# Side-chain substitutions in a nanobody against a Hyphomonas BLUF protein

The site on this BLUF domain-containing protein from Hyphomonas poses a mixed chemical problem. Its strands, helices and loops place hydrophobic side chains beside charges and exposed backbone, so a binder must cover nonpolar surface without leaving buried polar groups unpaired.

Target sequence: MFRLIYVSTAKFGLAETDLSNILEEATTANAQRGITGALLFNGLNFLQLLEGEQRDVRETYQRIVRDPRHTSVVTILQEDADERVFPDWSMQLKARPSTANPDFGDGTDFSDVTGRGMPEHLSRIFGNFDTLKG

Starting nanobody sequence: EVQLLESGGGEVQPGGSLRLSCAASGFTDEVALMSWYRQAPGKQREWVSTIFIDGFAHYAESVKGRFTISRDNAKNTLYLQMSSLRAEDTAVYYCAALTINRRYGTFLLYWGQGTLVTVKP

This is the structural model for those sequences.
């Protein structure tokens, strides 16, 4: 398994319909390529984990980098892994309303993401993202 | 003011070694991780290595076994020990820090100014 994590900044004025479209597109494409992961949005930043076969993950990442719905896409890490963190998710979008963007998200906390067993370095990243509640 | 300042770049022969330093100052937010990136002339900036605050380190495939990232938390300084340098390693090397502002729910990425590494052909 190959894993890649990146962070990015959402474009100014991102609408809730943009989030729905991102999820629908990602779920369909990832299911066909055996890619699993999670996409988190805190009202300003996206944080995404992608896992699957290295070629498929890298190709998917190249399309993500070119996506106009965000900017400043920066790889945080790439690693080989023995097992998936999210084996049952083709992609899950978790979005939280914030003081800056009170209308976004479904109000669900990130507990489905942070409650999974994962290596400590990953849990720190996702745990910190969950505490960004404003 | 938040600042990241790289140093230690220079010219070196193939097979040589350099140690880059990145002095970090002015941070009031938690620093979640620090990284090195590089940009060769005419190319996009590429990820080289990341170290988390607990010391776990990750490397791009092209530098595994040749580069070592480390961090001195007491001095707030990031290092990149580069060995077995090749012409392909010629680039401006950038230090980066990803911080977490828990009050406002933001990740912020800070960049240094870069330090030039030249490996002579």
């Amino acid at each position: 398994m190959f894993r890649l994590i990146y962070v990015s900044t959402a474009k100014f004025g991102l609408a809730e319909t943009d989030l729905s479209n991102i999820l629908e597109e990602a779920t369909t494409a990832n299911a066909q390529r055996g890619i699993t992961g999670a996409l988190l949005f805190n009202g300003l930043n996206f944080l995404q984990l992608l896992e699957g076969e290295q070629r498929d993950v890298r190709e998917t990442y190249q399309r993500i980098v070119r996506d106009p719905r965000h900017t400043s896409v920066v790889t945080i890490l790439q690693e080989d892994a023995d097992e998936r963190v999210f084996p049952d998710w083709s992609m899950q979008l978790k979005a939280r309303p914030s003081t800056a963007n009170p209308d976004f998200g479904d109000g669900t906390d990130f507990s489905d993401v942070t409650g999974r067993g994962m290596p400590e370095h990953l849990s720190r990243i996702f745990g910190n993202f969950d505490t960004l509640k404003g | 003011e938040v600042q990241l300042l790289e140093s230690g770049g220079g010219e070196v022969q193939p097979g040589g070694s350099l140690r880059l330093s990145c002095a970090a100052s002015g941070f009031t937010d938690e620093v979640a991780l620090m990284s090195w990136y590089r940009q060769a002339p005419g190319k996009q900036r590429e990820w080289v290595s990341t170290i988390f605050i607990d010391g776990f380190a990750h490397y791009a495939e092209s530098v595994k076994g040749r580069f070592t990232i480390s961090r001195d938390n007491a001095k707030n300084t990031l290092y990149l020990q580069m060995s077995s340098l090749r012409a392909e390693d010629t680039a401006v090397y950038y230090c980066a820090a990803l911080t977490i502002n828990r009050r406002y729910g933001t990740f912020l990425l800070y960049w240094g100014q870069g330090t030039l590494v030249t490996v002579k052909p």

Residues are numbered sequentially along each chain, without an antibody numbering scheme. All structures and binding outcomes here come from computation, and none from experiment.

## R102Y

The starting design is the current lead, and its CDR3 Arg102 hydrogen-bonds to target Asn128. With tyrosine there, the candidate ranks lower. The complex cannot be modelled reliably, so its contacts offer no explanation.

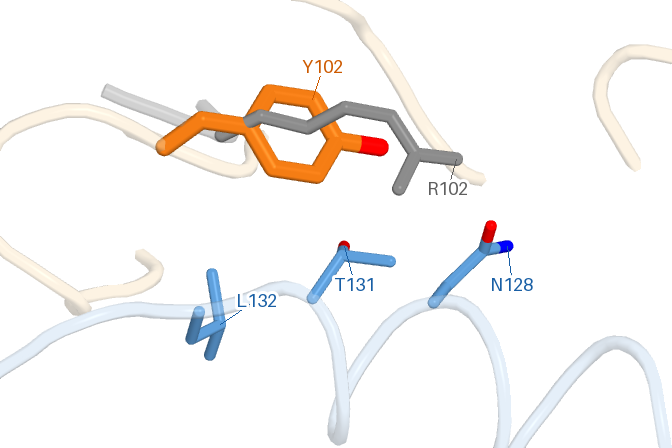
R102Y near target Asn128, Thr131 and Leu132, with the old side chain gray, the new one orange and target residues blue. Only one of the repeated predictions is pictured each time, with dashes for its possible hydrogen bonds; some don't hold up in repeat predictions, and the text doesn't count them.

## A32L + T106A

Binder Ala32 in CDR1 has no consistent contact, while Thr106 in CDR3 rests against target Leu44. Together, the substitutions are predicted to boost binding, and this candidate becomes the current lead. Leu32 also lacks a steady partner, and Ala106 still meets Leu44. The pose shifts, bringing binder Phe52 onto target Ile76 and binder Phe56 onto target His121. This repositioning may explain the gain, which neither substitution can claim alone.

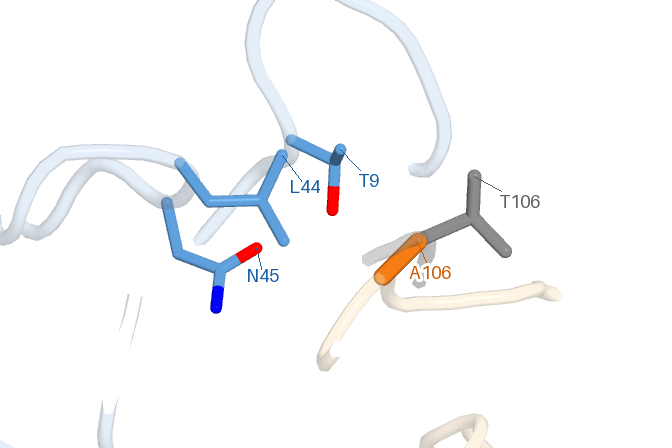
T106A near target Thr9, Leu44 and Asn45, with the old binder superimposed on the new pose.

## F107N

Phe107 in CDR3 lies against target Val7, Ser8, Asn45 and Leu132, and its backbone hydrogen-bonds to target Thr9 and Ser72. Asparagine here is predicted to weaken binding. The pose moves and Asn107 holds no lasting contact, probably because a small amide cannot replace the ring's broad nonpolar surface.

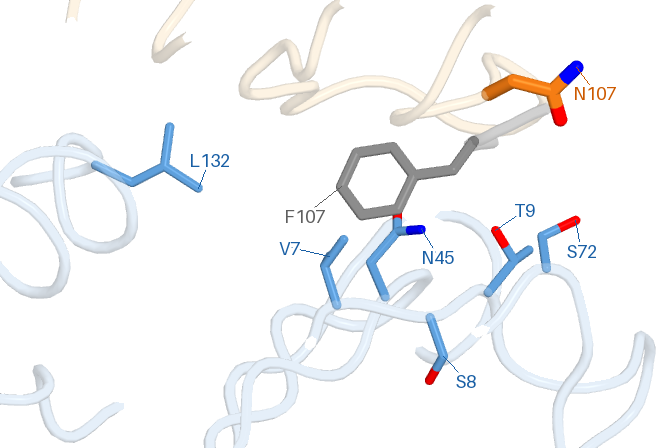
F107N among target Val7, Ser8, Asn45 and Leu132.

## F56W + F107S

Phe56 in CDR2 touches target His121 and Arg124, while binder Phe107 spans target Val7 and Leu132. The double substitution ranks far lower than the current lead. Trp56 keeps both partners and adds target Glu120, whereas Ser107 only hydrogen-bonds to target Asn45. Lost packing at 107 is a plausible cause, although the two effects cannot be separated.

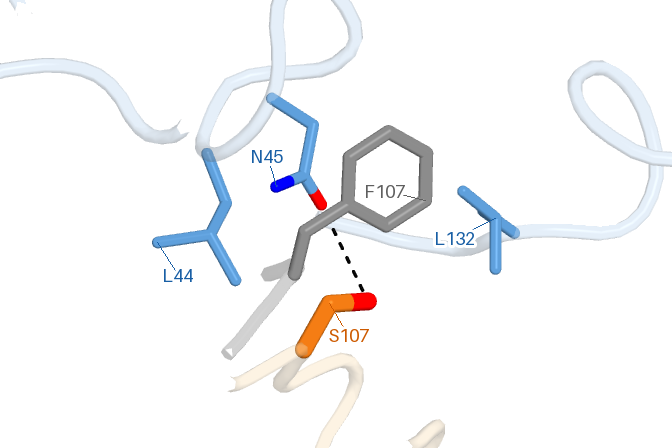
F107S near target Leu44, Asn45 and Leu132, with the old binder superimposed on the new pose.

## F107Y

Tyrosine adds a hydroxyl to binder Phe107, the ring contacting target Val7, Ser8, Asn45 and Leu132. The change is expected to hurt. In a shifted pose, Tyr107 meets target Val7, Asn128, Phe129 and Leu132 and hydrogen-bonds to the backbone of Ile125 and Phe129. Losses elsewhere, including the bond from binder Thr50 to the target Thr75 backbone, may outweigh these gains.

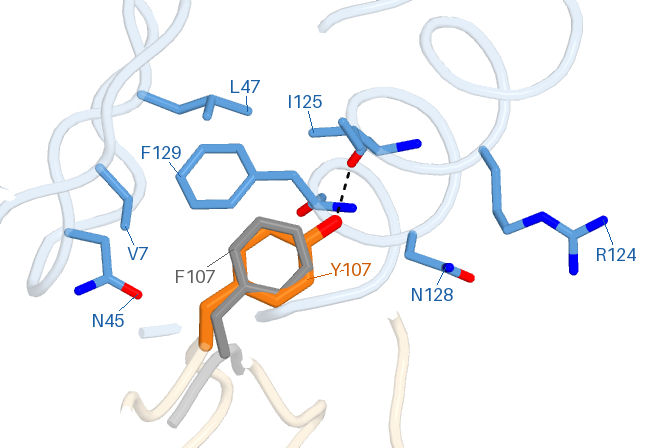
F107Y near target Val7, Ile125, Asn128 and Phe129, with the old binder superimposed on the new pose.

## L98K

Leu98 in CDR3 sits against Val74 on a target strand. Lysine is predicted to diminish binding. It retains Val74, reaches target Val7 and bonds to the target Ser72 backbone, but binder Phe107 loses its hold on Ser72 and Leu132. That disturbance, or the cost of placing a charge between valines, may be responsible.

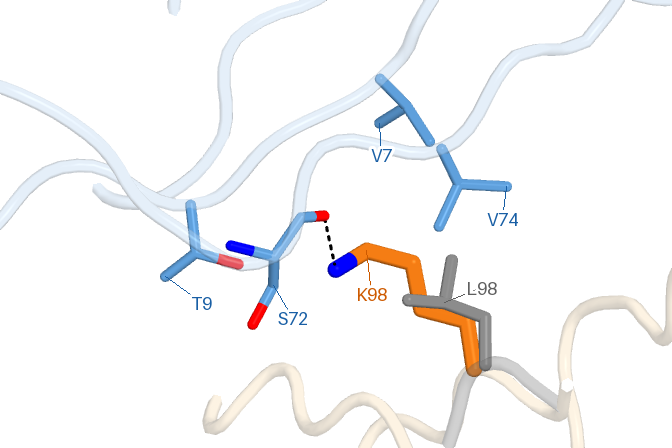
L98K beside target Val7, Thr9, Ser72 and Val74.

## F107A

Alanine removes the ring through which binder Phe107 engages target Val7 and Leu132. This candidate ranks far lower. Ala107 only grazes target Thr9, Leu44 and Asn45, suggesting that a methyl group leaves the hydrophobic patch largely uncovered.

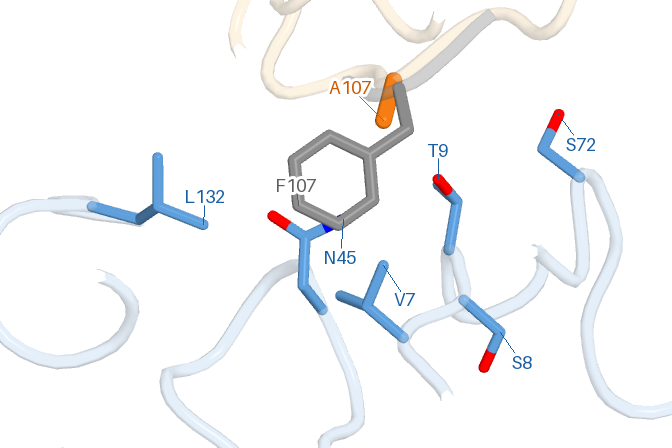
F107A among target Val7, Thr9, Asn45 and Leu132.

## F107T

Small, branched threonine replaces binder Phe107 at its contact with target Val7, Ser8, Asn45 and Leu132. Binding is predicted to weaken. Thr107 stays against Asn45 and hydrogen-bonds to it and to target Thr9, but these polar contacts apparently cannot repay the lost aromatic packing.

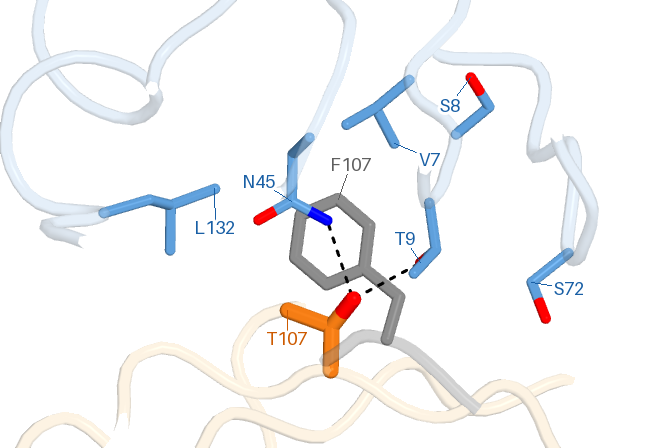
F107T with target Val7, Thr9, Asn45 and Leu132.

## I53D

Ile53 in CDR2 has no stable partner on the target. Aspartate is predicted to strengthen binding, and it joins A32L + T106A in the current lead. Asp53 forms a salt bridge with target Arg124, and the pose shifts so that binder Leu32 meets target Arg124 and Ile125 while binder Leu33 meets target Ile76. The gain likely comes from giving an idle position a complementary charge.

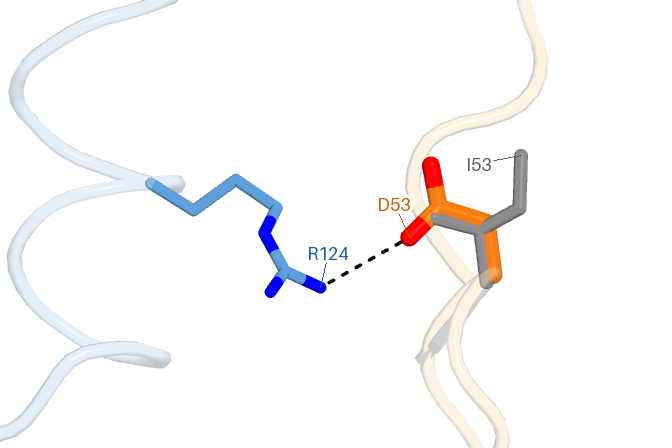
I53D beside target Arg124, with the old binder superimposed on the new pose.

## I100Q + R102L

In the current lead's CDR3, Ile100 leans on target Asn128, and Arg102 hydrogen-bonds to target Asn128 and Thr131. The paired substitutions rank lower. Gln100 merely brushes target Asn45, Leu132 and Lys133, and Leu102 finds no regular partner. Releasing this end of the target helix probably matters, though either substitution could be responsible.

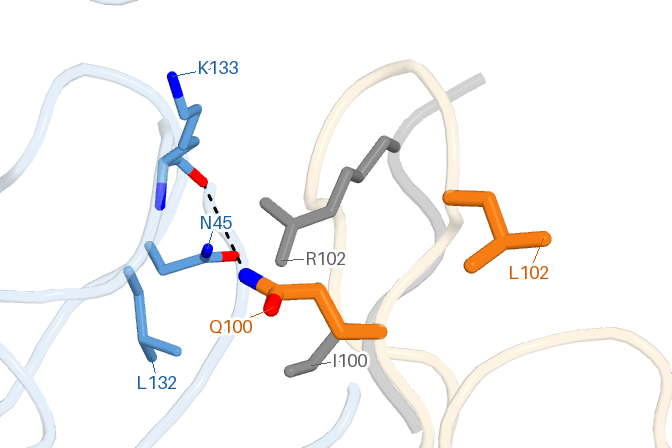
I100Q + R102L near target Asn45, Leu132 and Lys133, with the old binder superimposed on the new pose.

## R102Y alongside Asp53

Tyrosine again replaces binder Arg102, which now bonds to both target Asn128 and Thr131. It is expected to hurt considerably. Tyr102 rests on target Leu132 and makes neither hydrogen bond, and the salt bridge from binder Lys64 to target Asp80 also disappears. A rigid ring seems a poor stand-in for a long, flexible hydrogen-bond donor.

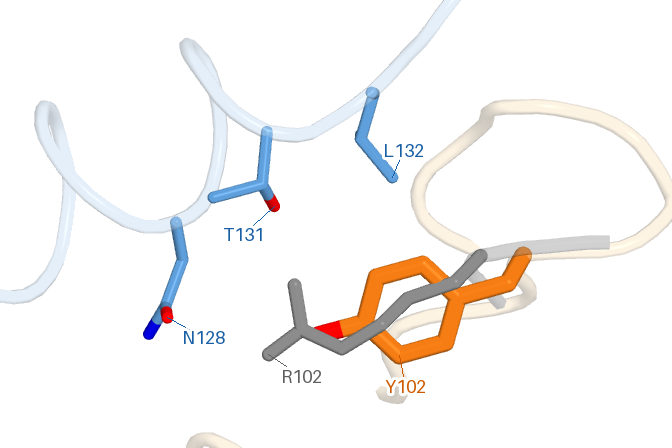
R102Y beside target Asn128, Thr131 and Leu132.

## R102Q

Glutamine puts a neutral amide where binder Arg102 links target Asn128 and Thr131. The candidate ranks lower. Gln102 keeps only the Thr131 bond, perhaps because it has less reach and fewer donors than arginine.

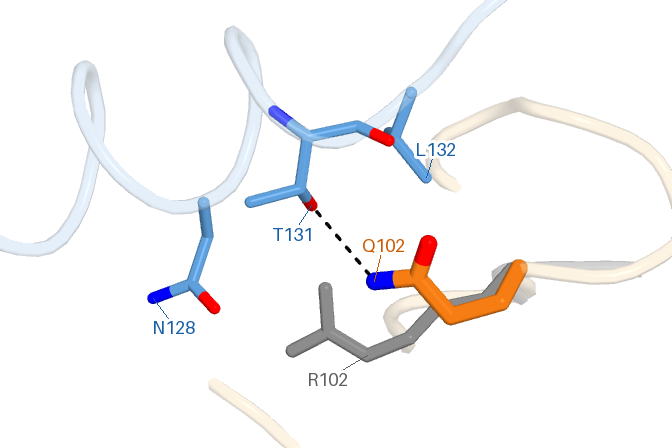
R102Q beside target Asn128, Thr131 and Leu132.

## T50V

Thr50 in CDR2 hydrogen-bonds to the backbone of target Ile76. Valine, similar in shape, is predicted to diminish binding sharply. Val50 scarcely reaches target Ile76 and Leu77, and binder Leu32 leaves target Arg124 and Ile125. Because the substitution swaps a hydroxyl for a methyl, the missing bond to the strand is the likely cause.

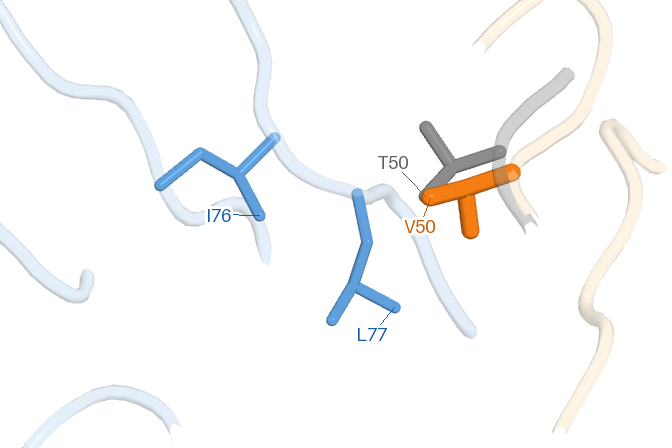
T50V next to target Ile76 and Leu77.

## F56D

Binder Phe56 now lies against only His121 of the target. With aspartate in its place, the candidate ranks higher and becomes the current lead. Asp56 hardly touches His121 and several packing contacts elsewhere are lost, so the contacts do not explain the gain. Extra negative charge near target Arg124 might help, although no new salt bridge appears.

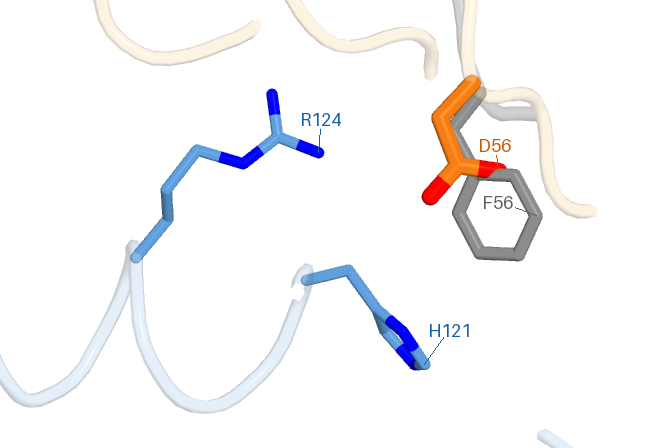
F56D near target His121 and Arg124.

## S35R

Ser35 in CDR1 makes only glancing contact with target Ile76. Arginine is predicted to weaken binding greatly. No trustworthy pose emerges, so crowding by the large, charged side chain remains a conjecture.

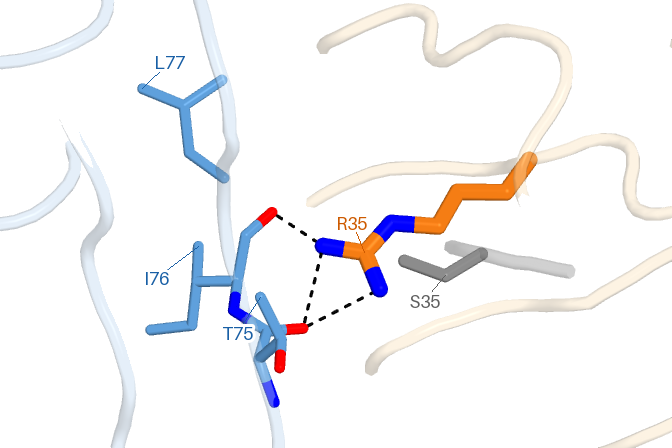
S35R near target Thr75, Ile76 and Leu77.

## F52E

Phe52 in CDR2 covers His121, Arg124 and Ile125 on the target helix. Glutamate is expected to hurt. Glu52 keeps His121 and forms a salt bridge with Arg124 but gives up Ile125. With binder Asp53 and Asp54 already paired to that arginine, another acid is probably worth less than the ring.

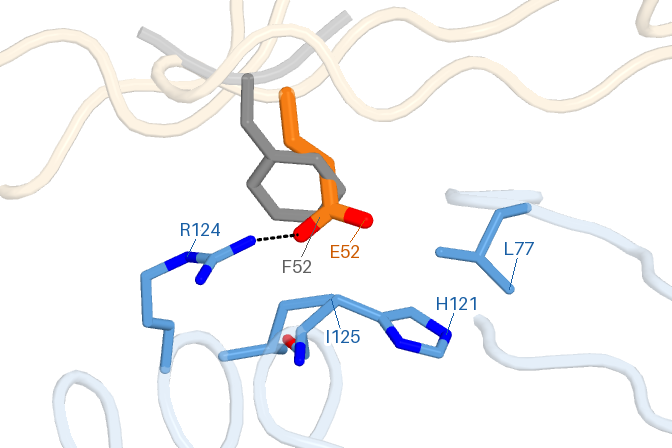
F52E among target Leu77, His121, Arg124 and Ile125.

## F52D + R102L

This candidate replaces binder Phe52, which contacts target His121, Arg124 and Ile125, and binder Arg102, which bonds to target Asn128 and Thr131. It ranks far lower. Asp52 makes only a salt bridge to Arg124, and Leu102 just skims target Thr131 and Leu132. Losses at both ends of the helix plausibly combine, in unknown proportions.

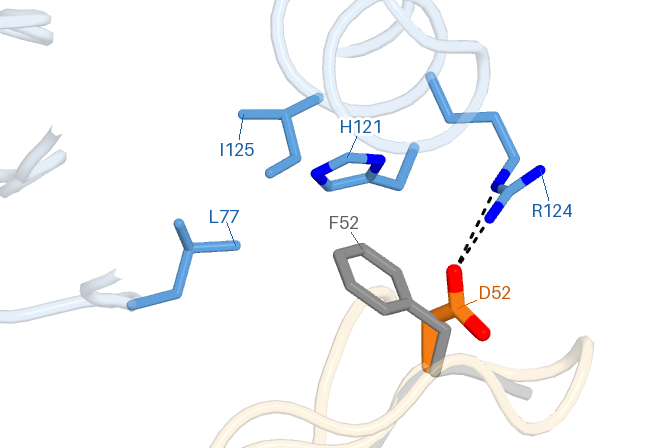
F52D among target Leu77, His121, Arg124 and Ile125.

## A32L + I53D + F56D + T106A

The best design overall carries these four substitutions and ranks far higher than the start, with a confidently predicted interface.

Its sequence: EVQLLESGGGEVQPGGSLRLSCAASGFTDEVLLMSWYRQAPGKQREWVSTIFDDGDAHYAESVKGRFTISRDNAKNTLYLQMSSLRAEDTAVYYCAALTINRRYGAFLLYWGQGTLVTVKP

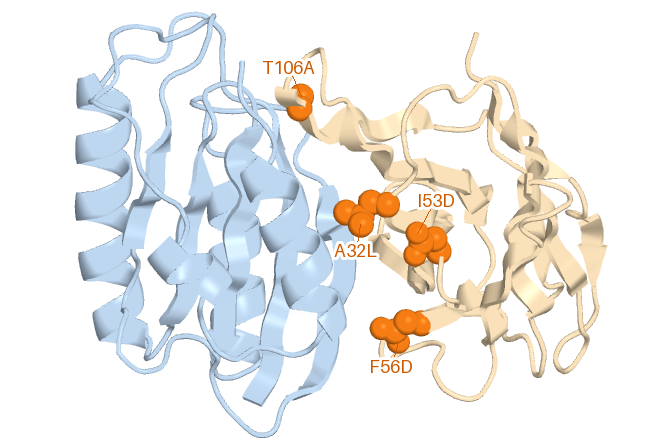
The whole final complex, with the target pale blue, the binder pale orange and side chains that differ from the start as orange spheres.

In CDR3, the predictions favor phenylalanine at binder position 107, which in the final model lies against target Val7, Asn128, Phe129 and Leu132. Smaller residues and even tyrosine rank lower. At binder position 102 they favor arginine, which reaches both target Asn128 and Thr131.

Along the target strand, they favor a hydroxyl at binder position 50 to bond with the Ile76 backbone. Binder Tyr37, Trp47, Leu109 and Trp111 cover target Val74 to Gln78, although no candidate tests them. Lysine at binder position 98 and arginine at 35 are both disfavored beside this strand.

Around target Arg124, they favor aspartate at binder positions 53 and 56, flanking Asp54, with phenylalanine kept at 52. Binder Leu32 and Ala106 are supported only as a pair. Overall, the predictions favor adding complementary charge at lightly engaged positions, and they disfavor trading a well-packed ring or an established hydrogen bond for a new contact.